# Side-chain swaps in a minibinder against PaaI

The target was the hydroxyphenylacetyl-CoA thioesterase PaaI from Gammaproteobacteria.

Target sequence: MDTEALYKSDPALKILGIQLISIGSGRAEMTMTVTPEMNNAYGICHGGYIFTLADSAFAYACNSYDFDAVAQTCTIDYMRPGKTGSLLTAVAEQKSQGRLTGLYDITISDEDQKIIAFFRGKSFRV

Starting binder sequence: MTNRELIAAFFRSRKANGGRLNAESRRLLIAVQRRWPEDVAADPAAKERGRRAAEELREEVLGPMAKHVFLHLD

Backbone model:
Amino acid sequence: MDTEALYKSDPALKILGIQLISIGSGRAEMTMTVTPEMNNAYGICHGGYIFTLADSAFAYACNSYDFDAVAQTCTIDYMRPGKTGSLLTAVAEQKSQGRLTGLYDITISDEDQKIIAFFRGKSFRV
Amino acid sequence: MTNRELIAAFFRSRKANGGRLNAESRRLLIAVQRRWPEDVAADPAAKERGRRAAEELREEVLGPMAKHVFLHLD
Repeated sequence: MDTEALYKSDPALKILGIQLISIGSGRAEMTMTVTPEMNNAYGICHGGYIFTLADSAFAYACNSYDFDAVAQTCTIDYMRPGKTGSLLTAVAEQKSQGRLTGLYDITISDEDQKIIAFFRGKSFRV
Repeated sequence: MTNRELIAAFFRSRKANGGRLNAESRRLLIAVQRRWPEDVAADPAAKERGRRAAEELREEVLGPMAKHVFLHLD
């Protein structure tokens, strides 16, 4: 799969400013800068945007192979707030791959490498 | 440091770290992302030339690694 072409045609990532940094062999790195428009009522990044960043990294890590996979289960644990102006980095790494299912850990950190969230995705080959 | 020099340094740092971000390349990425809109605002007609130059640097510095490592300039 041509992942750069897929990324360039992904309108959700463009709207959110999610950028593909690297990809290959069950791994993907993606970034997102927290904008003021992403803040919740308490002035920190809405968890849904952090989820979308993590889910995108998960999807691109799955698409780094020659087969198609979809998300089956996604879980996220929020550890620290995402601050306006911070560059959030999601690193997705495959942890296990069976014939039909894969397991991925995604860590979201800020520019100081403080953990913002942990995400675990279970993929299902289609 | 010019934006071109920042981008070259960013890719060199990425190459030295197997294509992955580290503290240095994160700082360089932030600097590039802050500088790029300023450069575009100062000379909008050069926007596409700047994108092309960044792609040339990516290929030059990273070689075969370039197909797995990216920088996207809006």

All structures and binding effects were computed rather than measured.

## Design 1. H68D/F70V

Under H68D/F70V, the predicted interface became far weaker, and the starting sequence remained the working design. Binder H68 and F70 had formed backbone hydrogen bonds with target I23 and I21, respectively, and the F70 ring had rested against target E4, L20, I21 and I23. The variant could not be placed reliably. Less hydrophobic bulk or a new charge beside this largely nonpolar patch could have been responsible.

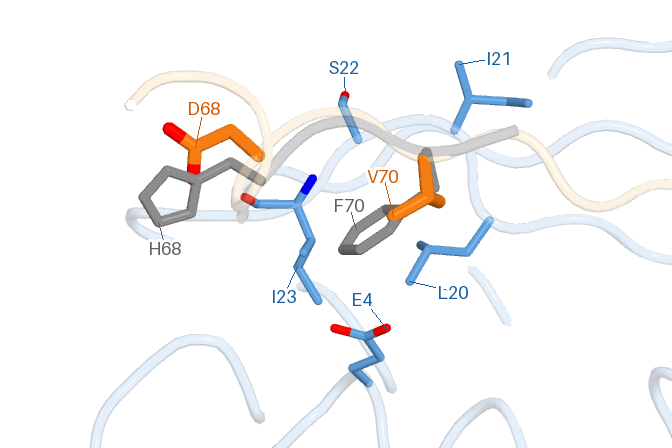
H68D/F70V, with old side chains in gray, new ones in orange, and target E4, L20, I21, S22 and I23 in blue. The close-ups each come from a single predicted structure, whose polar contacts are dashed; the text counts only contacts that most of the models share.

## Design 2. R58Y

R58Y was expected to weaken binding greatly and was dropped. Binder R58, in helix 3, had only grazed target E4, and the variant had no dependable binding geometry. The arginine may have offset repulsion between binder E55 and target E4, but its marginal contact did not explain so large a loss.

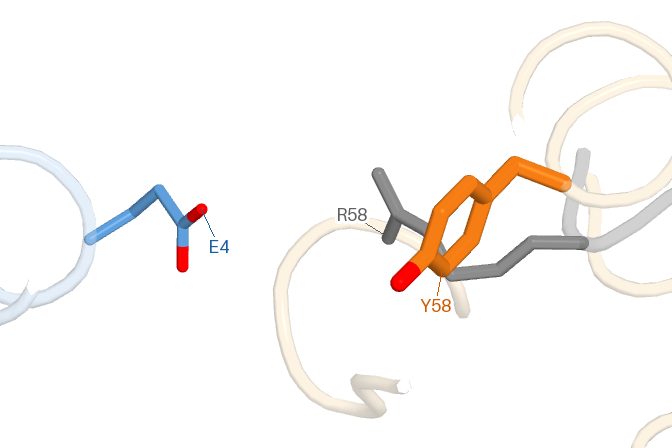
R58Y beside target E4.

## Design 3. L21K

Against the working design, the L21K variant was predicted to bind far more weakly and was discarded. Binder L21, in the loop between helices 1 and 2, had lain against target I21 and E29, with a hydrogen bond from its backbone to the latter. No reliable placement emerged with lysine. Despite the nearby glutamate, the site probably favored a nonpolar side chain covering target I21.

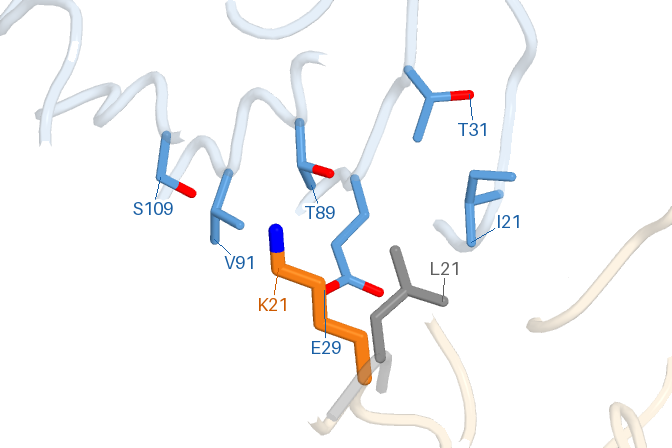
L21K laid onto the earlier design's pose, with target I21, E29, T31, T89, V91 and S109.

## Design 4. R26K

R26K appeared to improve modelled binding and entered the working design. In binder helix 2, R26 had made only glancing contact with target T89, E111 and Q113. Lysine settled against target T89 and hydrogen-bonded to S109 and the backbone of D110. Its compact ammonium group plausibly fitted these acceptors better than the broad, flat guanidinium had, with no change in charge.

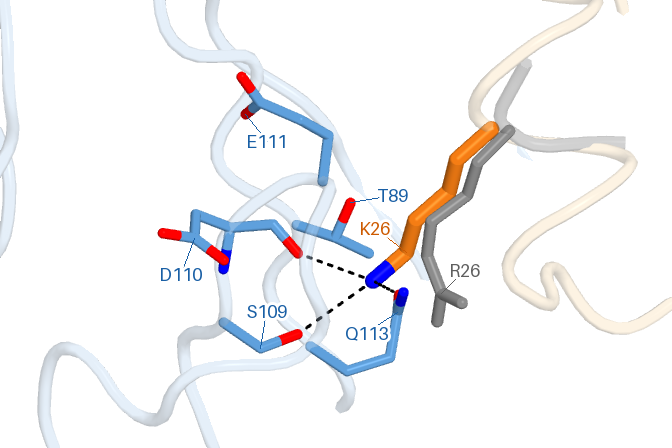
R26K among target T89, S109, D110, E111 and Q113.

## Design 5. R20K

The computed effect of R20K, judged against the working design, was neutral, and the swap was not kept. Either residue at this binder loop position leaned on target R27, so the contact and the pairing of positive charges both persisted.

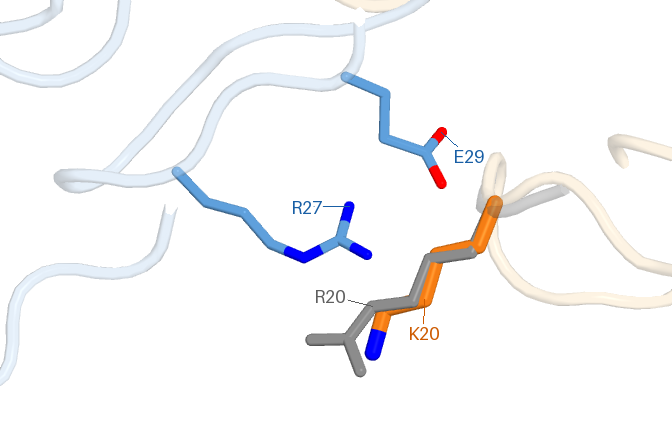
R20K near target R27 and E29.

## Design 6. R14M

For R14M, the prediction was greatly improved binding, and the swap was carried forward. Binder R14, in helix 1, had hydrogen-bonded to the backbone of target I21, whereas methionine only brushed target I21 and S22. Elsewhere, the backbone of binder G19 gained a hydrogen bond to target S22. A flexible, uncharged side chain may have suited the nonpolar isoleucine and let the adjacent binder loop sit more closely.

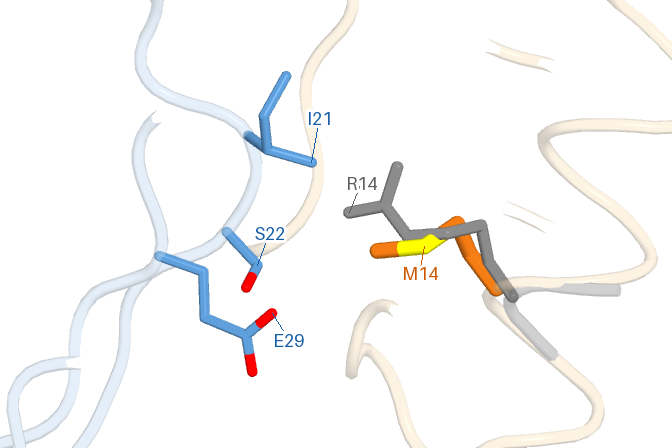
R14M with target I21, S22 and E29.

## Design 7. H68T

Under H68T, the modelled interface became neither stronger nor weaker, and histidine was retained. In binder helix 4, threonine lost the side-chain hydrogen bond to the backbone of target I23 but preserved the bond between the two backbones. The imidazole therefore seemed dispensable.

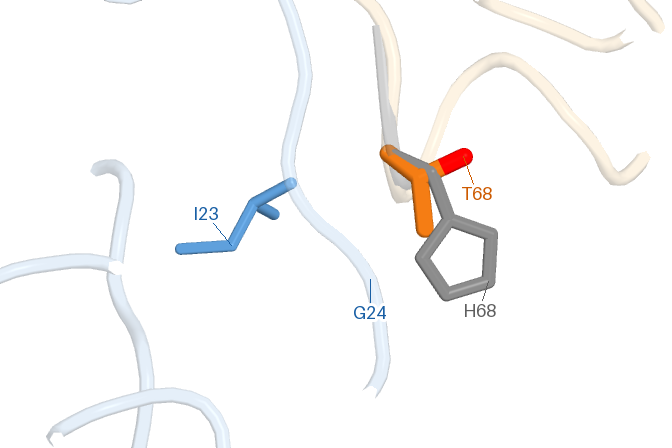
H68T beside target I23 and G24.

## Design 8. A54V

A54V was expected to leave binding as it was and was not adopted. Neither residue at this position in binder helix 3 made lasting contact with the target, so the added nonpolar bulk presumably had no target surface to bury.

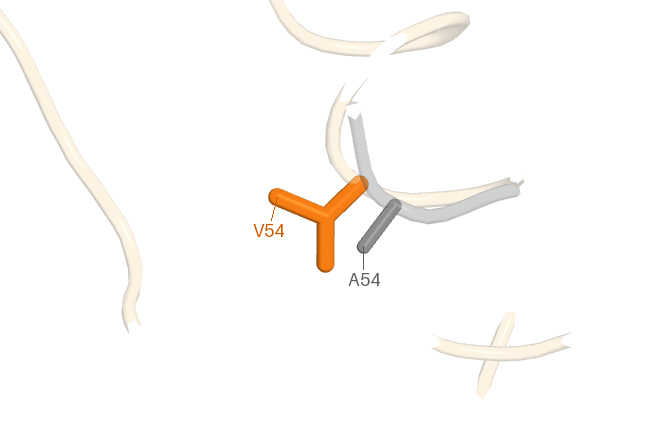
A54V, with no target residue close enough to be drawn.

## Design 9. F70Y

The F70Y variant and the working design were predicted to bind about equally, and phenylalanine stayed. In the binder's C-terminal loop, tyrosine maintained contact with target E4 and L20 and the backbone pairing with I21, but no longer lay against I23. Either aromatic ring apparently served, and the hydroxyl added no hydrogen bond to the target.

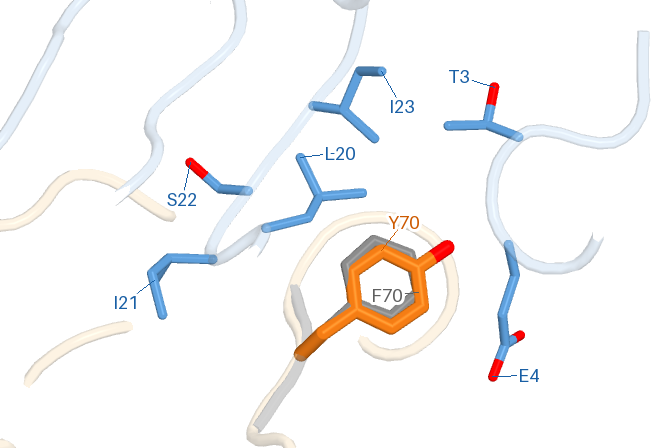
F70Y with target T3, E4, L20, I21, S22 and I23.

## Design 10. H68F/V69W

H68F/V69W appeared to impair computed binding and was set aside. Binder F68 kept the backbone pairing with target I23 but lacked histidine's side-chain bond. Binder W69 pressed against target S22, where valine had only skimmed I21 and S22. Binder M14 and K26 also gained contacts with target I21 and L87, respectively, and binder R20 formed a salt bridge with target E93. These gains left the decline unexplained, although two adjacent bulky rings may have strained the segment.

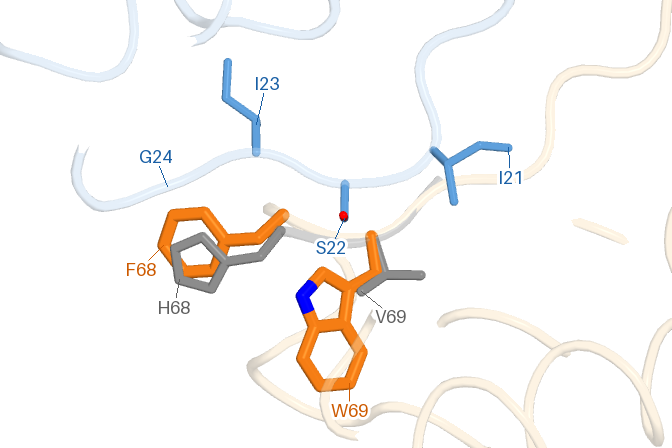
H68F/V69W along target I21, S22, I23 and G24.

## Design 11. F70H/H72N

The effect of F70H/H72N was a reduction in predicted binding, leaving the working design unchanged. Binder H70 held on to target L20 and the I21 backbone but lost E4 and I23. Binder H72 had rested on target Y7 and Q19 and hydrogen-bonded to the L20 backbone, while asparagine preserved only the bond from its own backbone to Q19. Binder Q33 also lost its bond to target Q19. The smaller, polar pair probably covered this surface less well, though neither swap was tested alone.

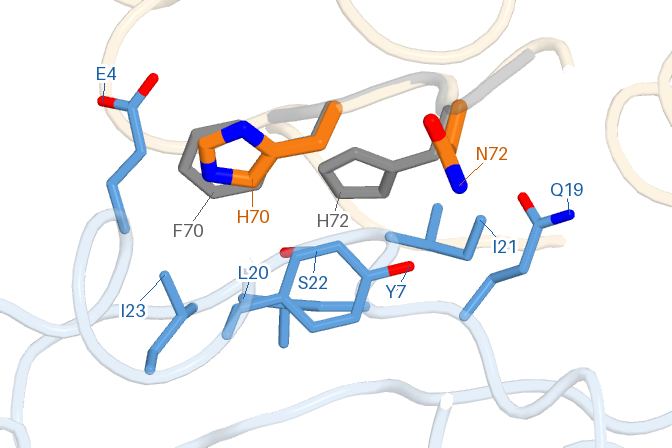
F70H/H72N with target E4, Y7 and Q19 through I23.

## Design 12. H68V

With H68V, predicted binding was essentially unaffected, and the swap was not retained. Valine kept the backbone pairing with target I23 and replaced histidine's side-chain hydrogen bond with nonpolar contact to that residue. As with threonine, the main chain seemed to supply the interaction that mattered.

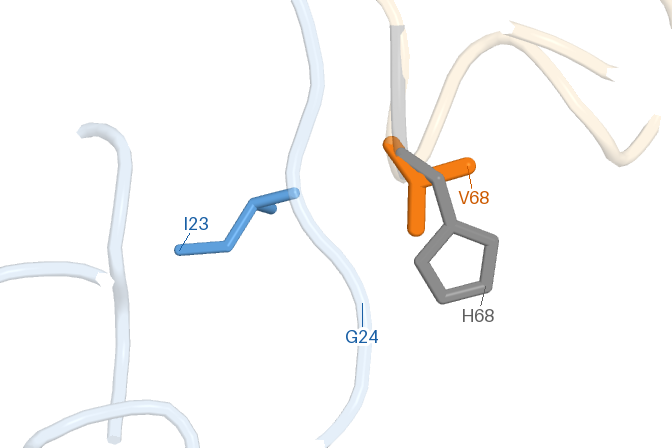
H68V next to target I23 and G24.

## Design 13. R20K

Under R20K, now in a binder carrying M14, the computed interface again held about the same strength, and arginine stayed. Lysine still lay against the like-charged target R27, so the value of removing that charge remained untested.

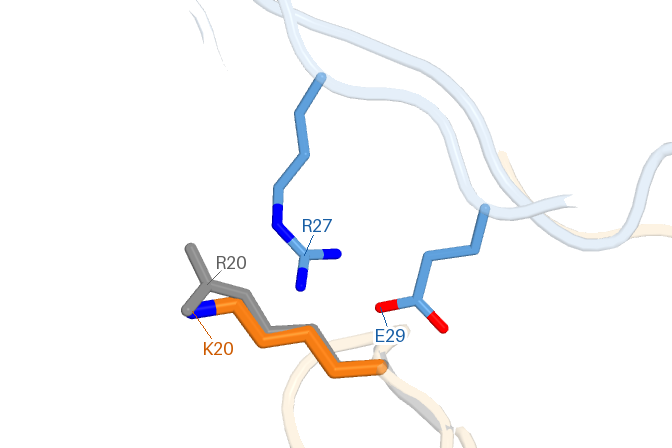
R20K with target R27 and E29.

## Design 14. F70V/H72L

F70V/H72L was expected to weaken binding and was rejected. Binder V70 retained contact with target L20 but no longer reached E4 or I23. Binder L72 still met target Y7, but lost the packing against Q19 and the hydrogen bond to the L20 backbone. Both positions kept the bonds made by their own backbones, suggesting that side chains also mattered here, although their separate shares were unresolved.

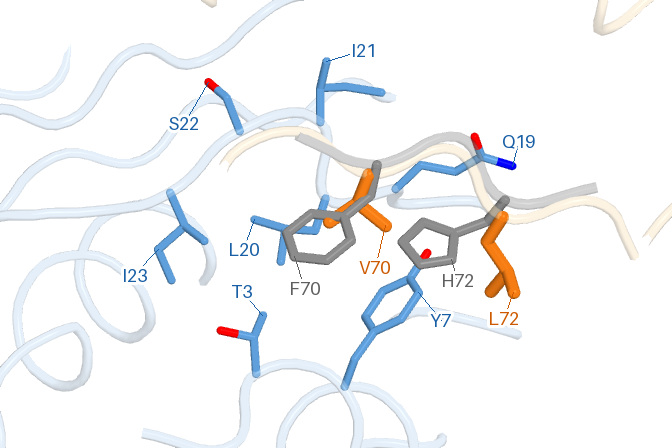
F70V/H72L with target T3, Y7 and Q19 through I23.

## Design 15. Q33N/R51Q

Compared with the working design, the Q33N/R51Q variant was predicted to bind more tightly, and both swaps were kept. In binder helix 2, the shorter asparagine preserved the hydrogen bond to target Q19. Position 51, in helix 3, had no persistent target contact before or after. Binder M14, K26 and L29 gained packing against target I21, L87 and T31, respectively, while binder H72 lost its hydrogen bonds to target Q19 and L20. The shorter amide may have drawn helix 2 closer, but a contribution from removing the R51 charge could not be excluded.

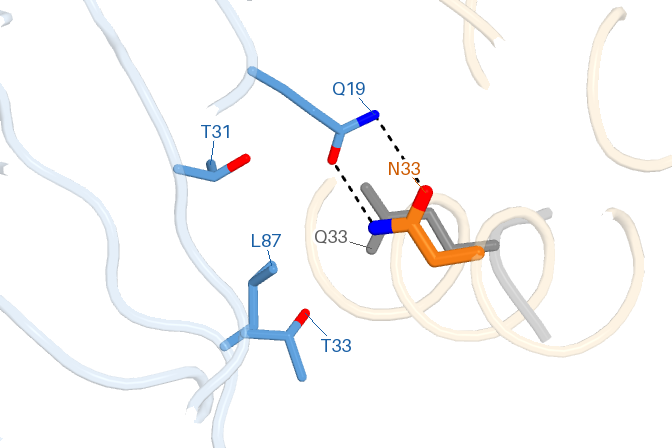
Q33N near target Q19, T31, T33 and L87.

## Design 16. A23S

A23S appeared to have no appreciable effect on modelled binding and was left out. Both alanine and serine, in binder helix 2, only just reached target Q113. The hydroxyl found no target partner, and binder K26 lost its bond to the target D110 backbone without evident cost.

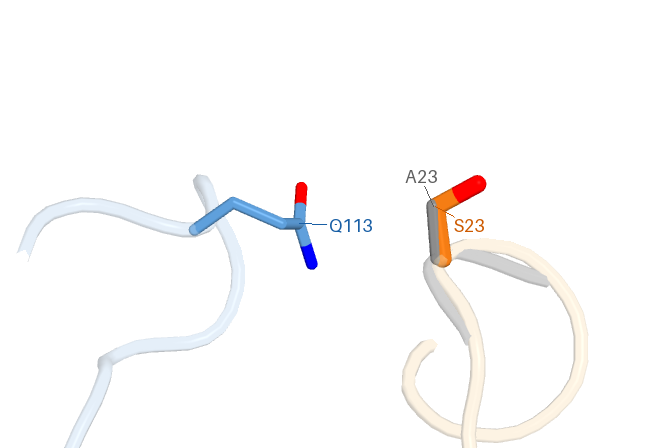
A23S beside target Q113.

## Design 17. H68T

Judged against the updated working design, the predicted effect of H68T was again neutral, and histidine remained. The backbone pairing with target I23 survived the loss of the side-chain bond, consistent with the earlier tolerance of threonine and valine.

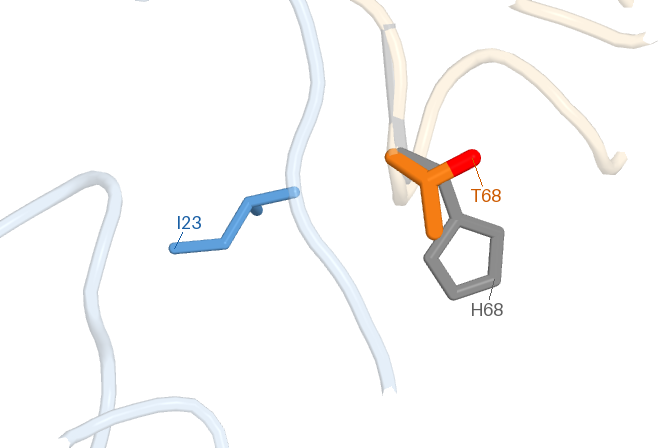
H68T with target I23.

## Design 18. L71A

The prediction for L71A was much poorer binding, and leucine was kept. In the binder's C-terminal loop, leucine had lightly touched target Q19, and alanine made similarly faint contact with target L20. Farther away, binder K26 lost its hydrogen bonds to target S109 and D110. Other shifts looked favorable: binder L21 gained contact with target E29, and target E4 gained a salt bridge with binder R58 and was no longer close to binder E55. The local contacts did not explain the loss, but L71 may have braced the loop and helped orient the binder.

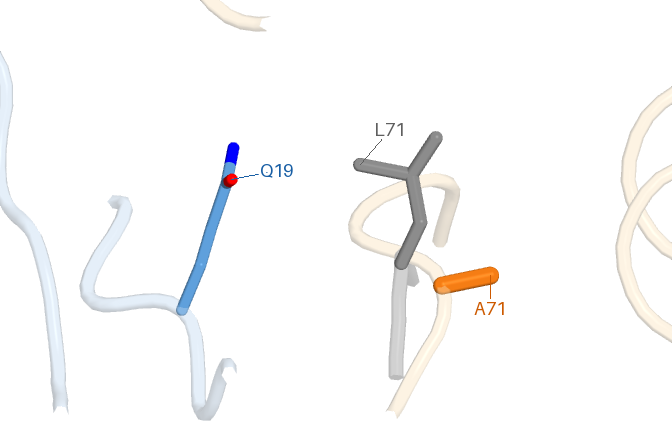
L71A near target Q19.

## Final design and target preferences

The best design was design 15, which carried R14M/R26K/Q33N/R51Q. Its interface was modelled with confidence, and its predicted binding was far better than at the start.

Final binder sequence: MTNRELIAAFFRSMKANGGRLNAESKRLLIAVNRRWPEDVAADPAAKERGQRAAEELREEVLGPMAKHVFLHLD

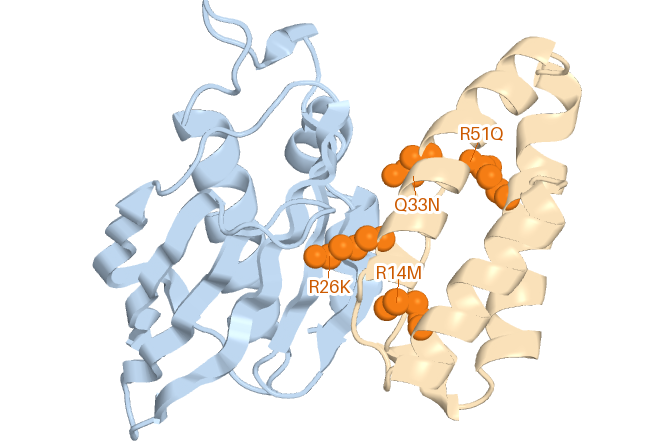
The whole final complex, with the target in pale blue, the binder in pale orange and side chains that differ from the start as orange spheres.

The predictions favored a binder that paired the backbones of positions 68 and 70 with the target strand at I23 and I21, and covered the neighboring surface with nonpolar side chains. Binder M14, L21 and L29 gathered around target I21, while binder L29 and I30 covered target L87. Position 70 accepted phenylalanine or tyrosine, and position 68 accepted histidine, threonine or valine. Among the binder's polar residues, lysine was preferred to arginine at 26, where it reached target S109 and D110, and asparagine at 33, facing target Q19, was favored together with glutamine at 51.

In the binder, the predictions argued against arginine at 14, lysine at 21, tyrosine at 58 and alanine at 71. They also disfavored the pairs H68D/F70V and H68F/V69W, and both joint replacements of F70 and H72. Binder R58 and L71 appeared worth preserving even though they scarcely contacted the target.